Scientist: The target is the bacterial molybdopterin synthase sulfur carrier subunit.

Target sequence: MPVVYIPALMRDLTGGAERVEVEGATLRQVVNNLDARFPGAKARLCQEDRIRPGVAVAVDGEITRMGMLQAVRPDSEVHFVPAVSGGC

Starting nanobody, numbered sequentially along its chain: EVQLVESGGGVVQPGGSLRLSCAASGFTLSFTSLYWYRQAAGIERELIARIRAFGRTVYVDSVKGRFTISRDNSENTMYLQMNSLRAEDTGLYYCAKKSRYYFDILKPLIWGQGTLVTVSS

A model of the two together, with the target as the first chain:
């Protein structure tokens, strides 16, 4: 299963868990399945079924420009990070 | 542009130690799984070790207890510490990263150029 790294801004929804395993072959599926497991997660990450402008997504260490269509492997590692933050 | 550059290979005696480096650019090394492979003459590349983004490591039985993966996130570099080297460890060592493009079946991994390790008396 893909591993999703939970940003601090939504760790209240996961009870403090820093990472969770969630099924999905696309970022949309991963986000939808994350929200089904932790209600409210999609609202934290997305607006109008798109990733929020202030959020960037790294899949396997690379920032994606594909948005919700980004393919995700079963062994992929997904990070949600602030889009305006410098120096990571 | 994703790039991986291996270094640190050389000639060592059996029982010796060597530390390989894998310098990464174009991606955040700590946000992905990274792999060490090796290739002996006449054999296909074989996976020998993996580190997950959250730090979990897996080693094949032939290197367990002798090889250790580590990372330096400030230098965006992965290391392979190789101890108790044996003649059968001789080969070309590669680091690798998964491609984020799921449908690129021709290039499922991104590789470095490799660094040669020779274990001989």

Every structure and binding effect we discuss is computed, not measured.

The first candidate changes the binder with T28N in CDR1 and K98Y in CDR3. What happens?

Colleague: The starting nanobody has no reliable placement on the target, so the old contacts are unknown. The pair is predicted to be harmless, without benefit, and is not kept. Asn28 forms a backbone-to-backbone hydrogen bond with target Gly61, and Tyr98 rests against target Arg73.

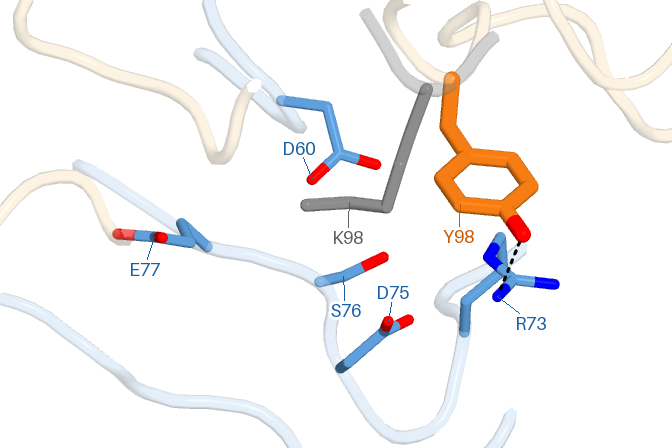
K98Y is shown with the old side chain gray, the new one orange, and target residues including Asp60, Arg73 and Asp75 blue. Each close-up shows one of several predicted models, with close polar atoms joined by dashes; the text counts only contacts that most of the models share.

Scientist: What about F27L and T32S, both in CDR1?

Colleague: Together they are predicted to be harmful. Neither version docks convincingly, so contacts offer no explanation.

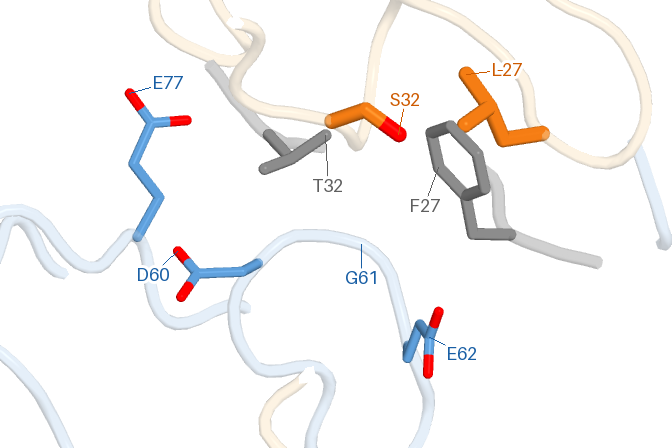
F27L and T32S appear with target Asp60, Gly61, Glu62 and Glu77.

Scientist: And F31L in CDR1 with F54Y in CDR2?

Colleague: These are predicted to make little difference. The placement remains uncertain, and the parent sequence stays.

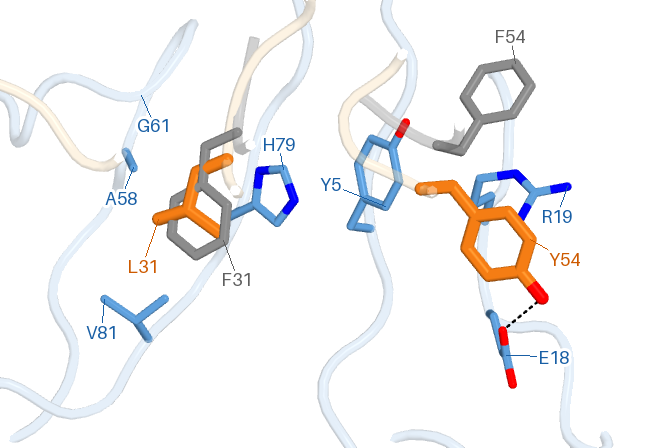
F31L and F54Y appear with target residues including Tyr5, Arg19, Ala58 and His79.

Scientist: How does S33L in CDR1 fare with K98L?

Colleague: This candidate is predicted to be harmful, again with no dependable structure to say why.

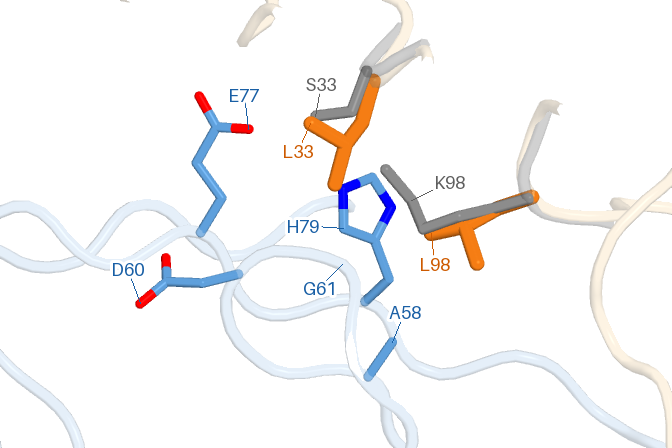
S33L and K98L appear near target Asp60, Glu77 and His79, with the old binder overlaid on the new pose.

Scientist: What does P108E do in CDR3?

Colleague: It is predicted to be neutral and is left behind. The binder still has no settled position.

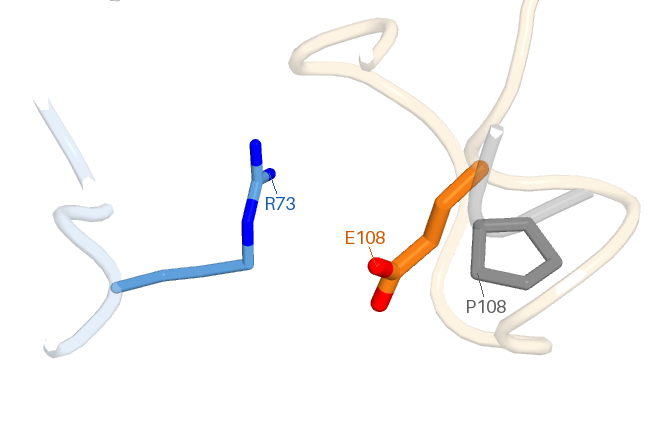
P108E appears with target Arg73.

Scientist: Suppose CDR3 takes R100N and P108S?

Colleague: That pair is predicted to be helpful, and both enter the parent sequence. The binder now has a credible placement. Asn100 lies against target Val59 and Glu62 and hydrogen-bonds to their backbones, while its own backbone bonds to target Gln70. A short amide that both donates and accepts hydrogen bonds suits exposed backbone. Ser108 has no lasting target contact, though the two effects cannot be separated.

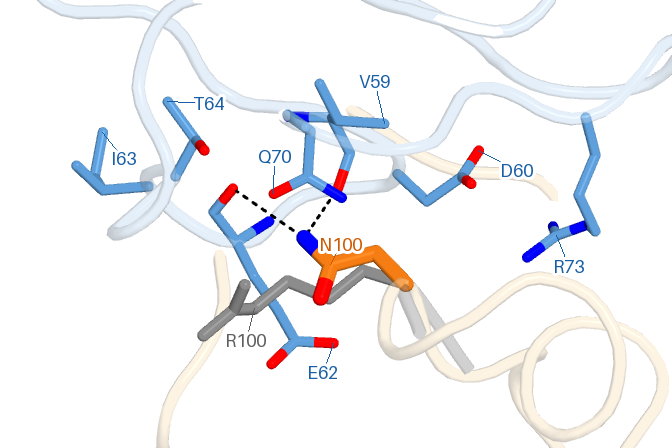
R100N appears with target residues including Val59, Glu62 and Gln70.

Scientist: Next come F31L and T32A. What do the old residues touch?

Colleague: Binder Phe31 covers target Ala58, His79 and Val81 and shares a backbone hydrogen bond with Gly61. Binder Thr32 touches target Asp60 and bonds to its backbone. The pair is predicted to be harmful. Leu31 retains only the Gly61 bond and the His79 contact, and Ala32 touches Asp60 without the hydrogen bond. Binder Ile105 gains contacts with target Ala71 and Arg73, apparently too little to offset the smaller side chains.

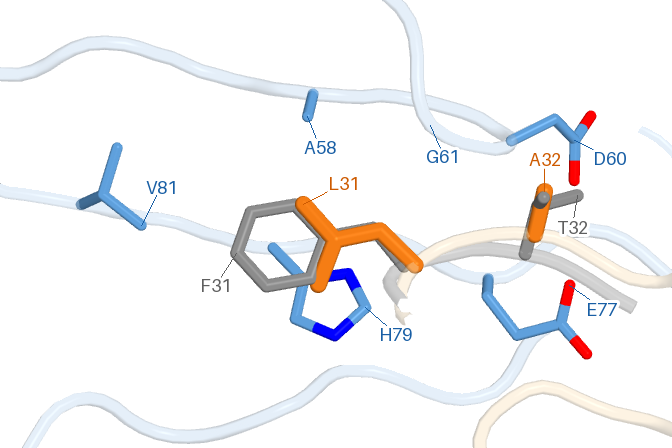
F31L and T32A appear with target residues including Ala58, Asp60, His79 and Val81.

Scientist: What about A53I in CDR2 with K107E in CDR3?

Colleague: Binder Ala53 sits against target Tyr5 and Glu77, its backbone bonding to Glu77, while binder Lys107 has no consistent target partner. The changes are predicted to be very harmful, and reliable docking is lost. Isoleucine may crowd a spot that fits alanine, but the charge reversal could also matter.

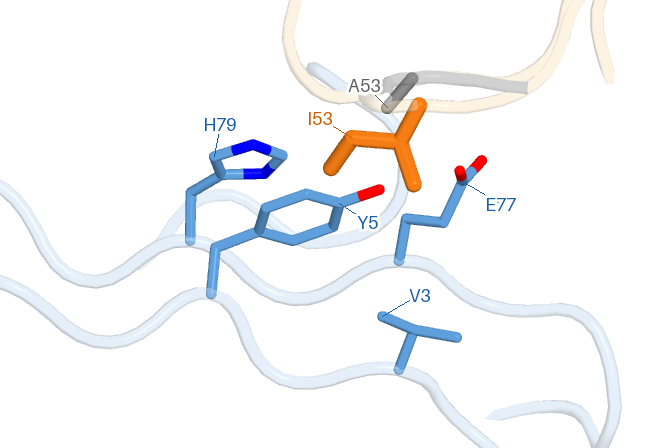
A53I is overlaid on the earlier pose, with target Val3, Tyr5, Glu77 and His79.

Scientist: And F31I with K98F?

Colleague: Phe31 has its patch around target Val81, and Lys98 lies along target Arg73 and Asp75, forming a salt bridge with the latter. Replacing both is predicted to be strongly harmful. No trustworthy complex remains. Losing the flat ring, losing the salt bridge or adding bulk at position 98 could each contribute.

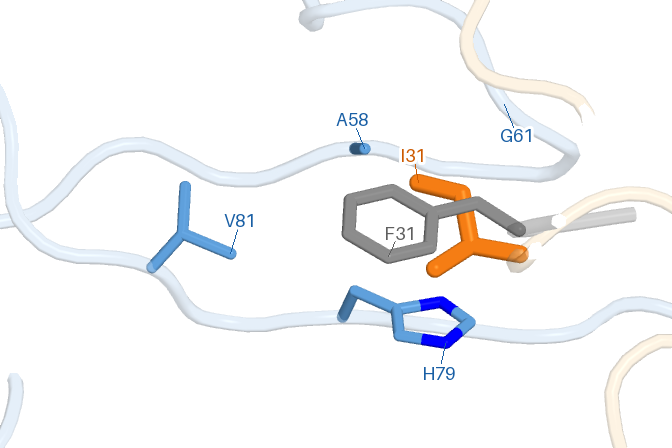
F31I is overlaid on the earlier pose, with target Ala58, Gly61, His79 and Val81.

Scientist: What happens with T28S alone?

Colleague: Thr28 bonds to target Gly61, backbone to backbone. Serine is predicted to be harmful, and the placement becomes uncertain. It offers the same backbone groups, so threonine's extra methyl may help hold the loop in shape.

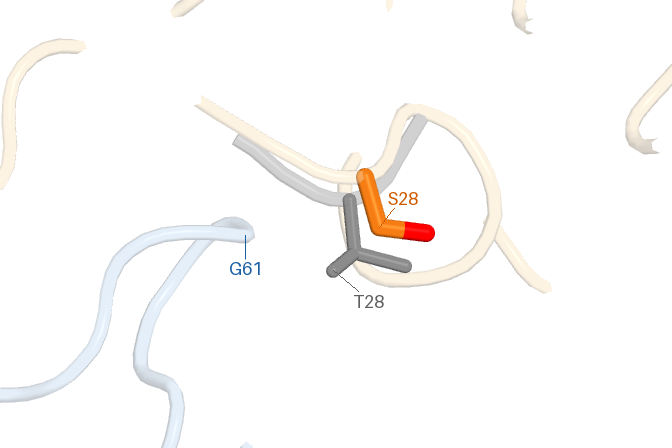
T28S appears with target Gly61.

Scientist: And F103W in CDR3?

Colleague: Phe103 makes no persistent contact with the target. The change is predicted to be harmless but brings no gain, so it is not kept. Tryptophan finds no steady partner either, which probably explains the tolerance.

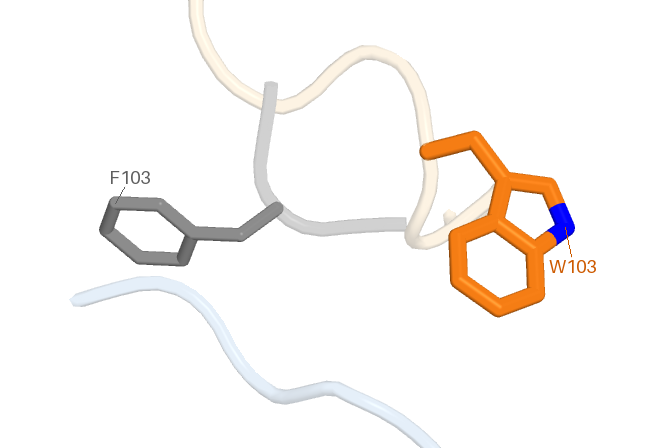
F103W appears with the old binder overlaid on the new pose and no target residue close enough to draw.

Scientist: How about F54I?

Colleague: Phe54 leans on target Tyr5 and Arg19, and its backbone bonds to Tyr5. This change is predicted to be harmful. Ile54 keeps the same partners, so contacts alone don't explain it. An aromatic face may fit a tyrosine ring and an arginine better than a branched chain does.

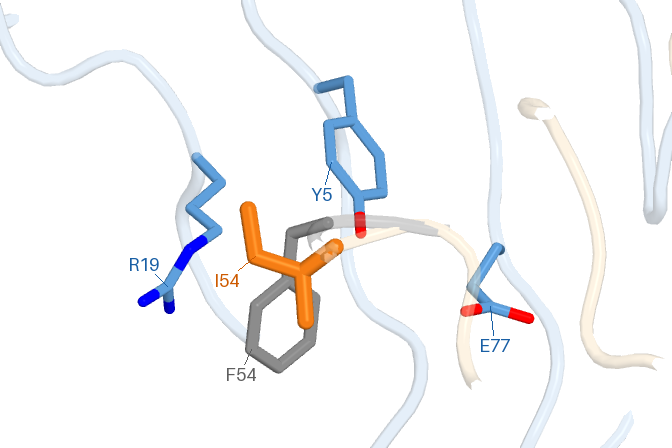
F54I appears with target Tyr5, Arg19 and Glu77.

Scientist: F54Y with K98L alters that same ring and the lysine paired with target Asp75. What follows?

Colleague: The combination is predicted to be helpful, and both join the parent sequence. Tyr54 preserves phenylalanine's contacts. Leu98 gives up the salt bridge but nestles against target Asp60, Arg73 and Asp75. Binder Arg50 now pairs with Asp75, while the backbone of binder Ser33 loses a bond to target Glu77. Leucine plausibly supplies fit while Arg50 satisfies the charge. Neither change earns sole credit, and each also appears in an earlier candidate that brings no gain.

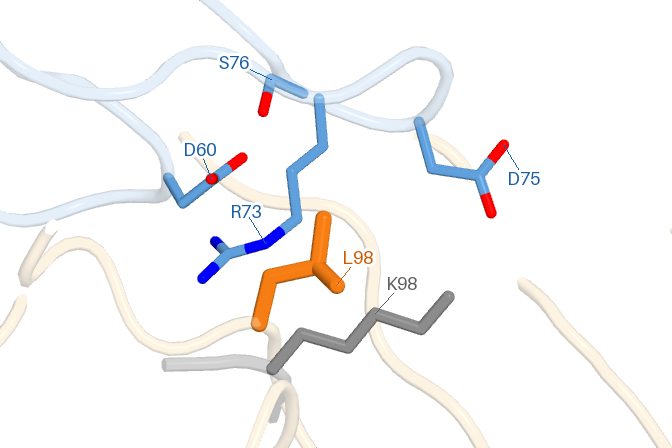
K98L appears with target Asp60, Arg73, Asp75 and Ser76.

Scientist: What about F31L with R52S in CDR2?

Colleague: Phe31 still covers target Ala58, His79 and Val81. Binder Arg52 bonds to the backbones of target Asp75 and Ser76 and forms a salt bridge with Glu77. This candidate is predicted to be very harmful and has no convincing placement. Serine lacks arginine's reach and charge, which may compound the loss of the ring.

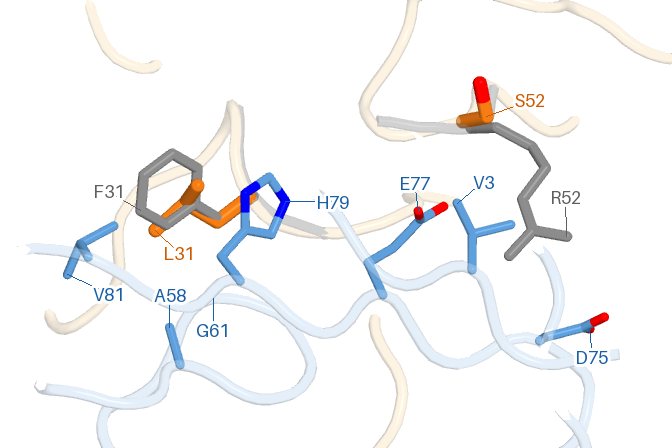
F31L and R52S are overlaid on the earlier pose, with target residues including Asp75, Glu77, His79 and Val81.

Scientist: And A53N with Y101Q in CDR3?

Colleague: Ala53 is tucked against target Tyr5 and Glu77, and binder Tyr101 touches and hydrogen-bonds to target Arg65. The pair is predicted to be severely harmful, leaving the docking unresolved. Like isoleucine, asparagine may be too large at position 53, although removing the tyrosine could matter as much.

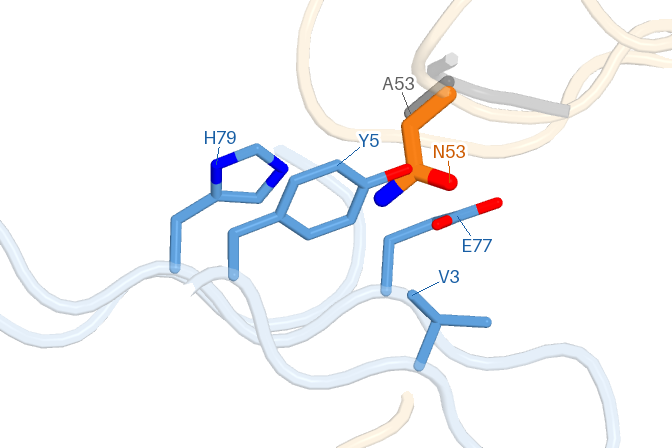
A53N is overlaid on the earlier pose, with target Val3, Tyr5, Glu77 and His79.

Scientist: How do S30K in CDR1 and L98D fare?

Colleague: Ser30 only grazes target His79, while Leu98 meets target Asp60, Arg73 and Asp75. These changes are predicted to be very harmful, and no new contacts can be trusted. An aspartate near the target's aspartates would probably be repelled, though the added lysine may contribute.

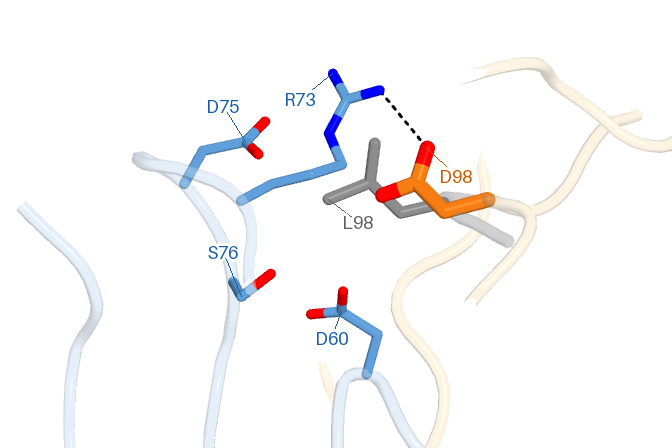
L98D appears with target Asp60, Arg73, Asp75 and Ser76.

Scientist: T28I replaces the threonine whose backbone bonds to target Gly61. What does it do?

Colleague: It is predicted to be helpful and goes into the parent sequence. Ile28 keeps that bond and also presses against Gly61. Threonine and isoleucine both branch at the beta carbon, unlike serine, so branching may steady the backbone while the larger nonpolar surface adds contact.

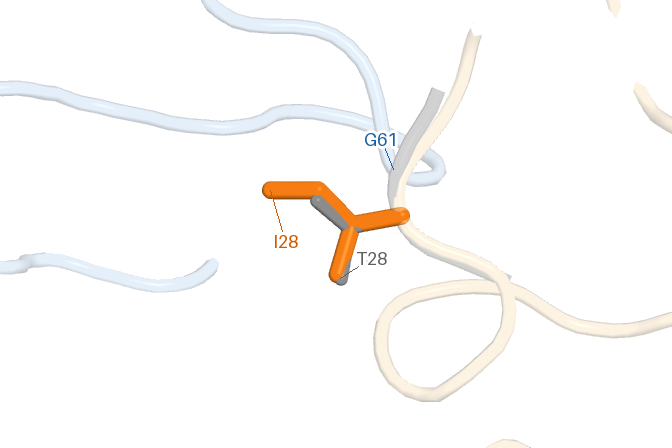
T28I appears with target Gly61.

Scientist: And L98D with N100D?

Colleague: Leu98 now touches target Asp60 and Asp75, and Asn100 engages target Val59, Glu62 and Gln70. The pair is predicted to be strongly harmful, with no reliable complex. Both add negative charge near acidic target residues, and aspartate cannot donate hydrogen bonds as asparagine's amide does. Either could be responsible.

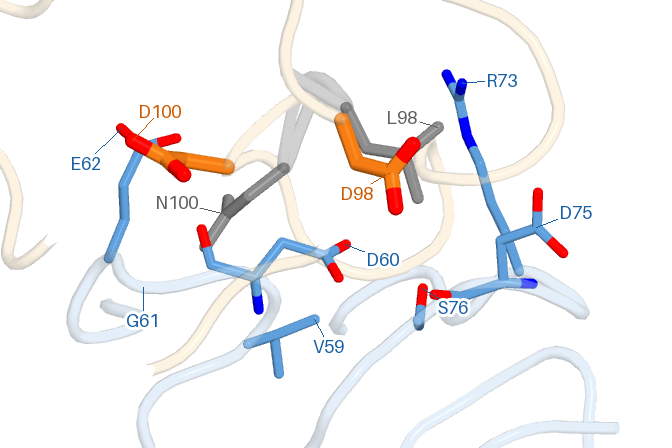
L98D and N100D are overlaid on the earlier pose, with target residues including Val59, Asp60, Glu62 and Asp75.

Scientist: Which design is best overall?

Colleague: The one carrying T28I, F54Y, K98L, R100N and P108S. Together they are predicted to be very helpful compared with the start, although the modelled interface is only moderately certain.

Its sequence is: EVQLVESGGGVVQPGGSLRLSCAASGFILSFTSLYWYRQAAGIERELIARIRAYGRTVYVDSVKGRFTISRDNSENTMYLQMNSLRAEDTGLYYCAKLSNYYFDILKSLIWGQGTLVTVSS

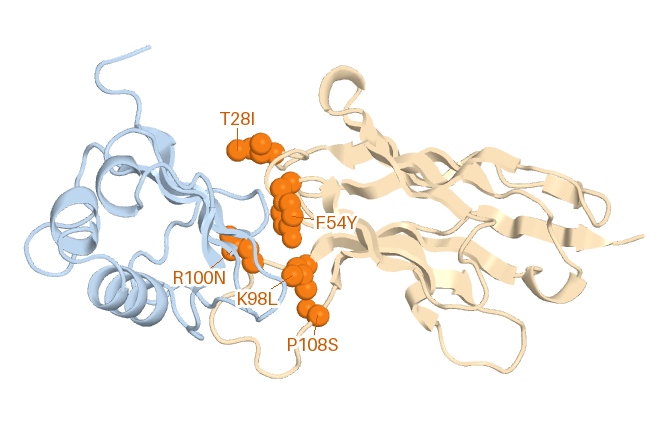
The final complex shows the target in pale blue and the binder in pale orange, with side chains that differ from the start as orange spheres.

Scientist: So what does this target want from a binder?

Colleague: Along the target's Val59 to Glu62 stretch, the predictions favor backbone hydrogen bonds supported by close fit. That means a branched, nonpolar residue at binder position 28 and a neutral amide at 100. They also favor aromatic rings at 31, over target Ala58, His79 and Val81, and at 54, against target Tyr5 and Arg19.

The target's acidic groups suit positive partners: in the model, binder Arg50, Arg52 and Lys97 pair with target Asp75, Glu77 and Glu62, respectively. Leucine fits at binder position 98, and alanine at 53.

The predictions disfavor serine at 28 and isoleucine at 54. With less certainty, because those changes come in pairs, they also argue against removing the ring at 31 or the arginine at 52, enlarging 53, and placing negative charge at 98 or 100.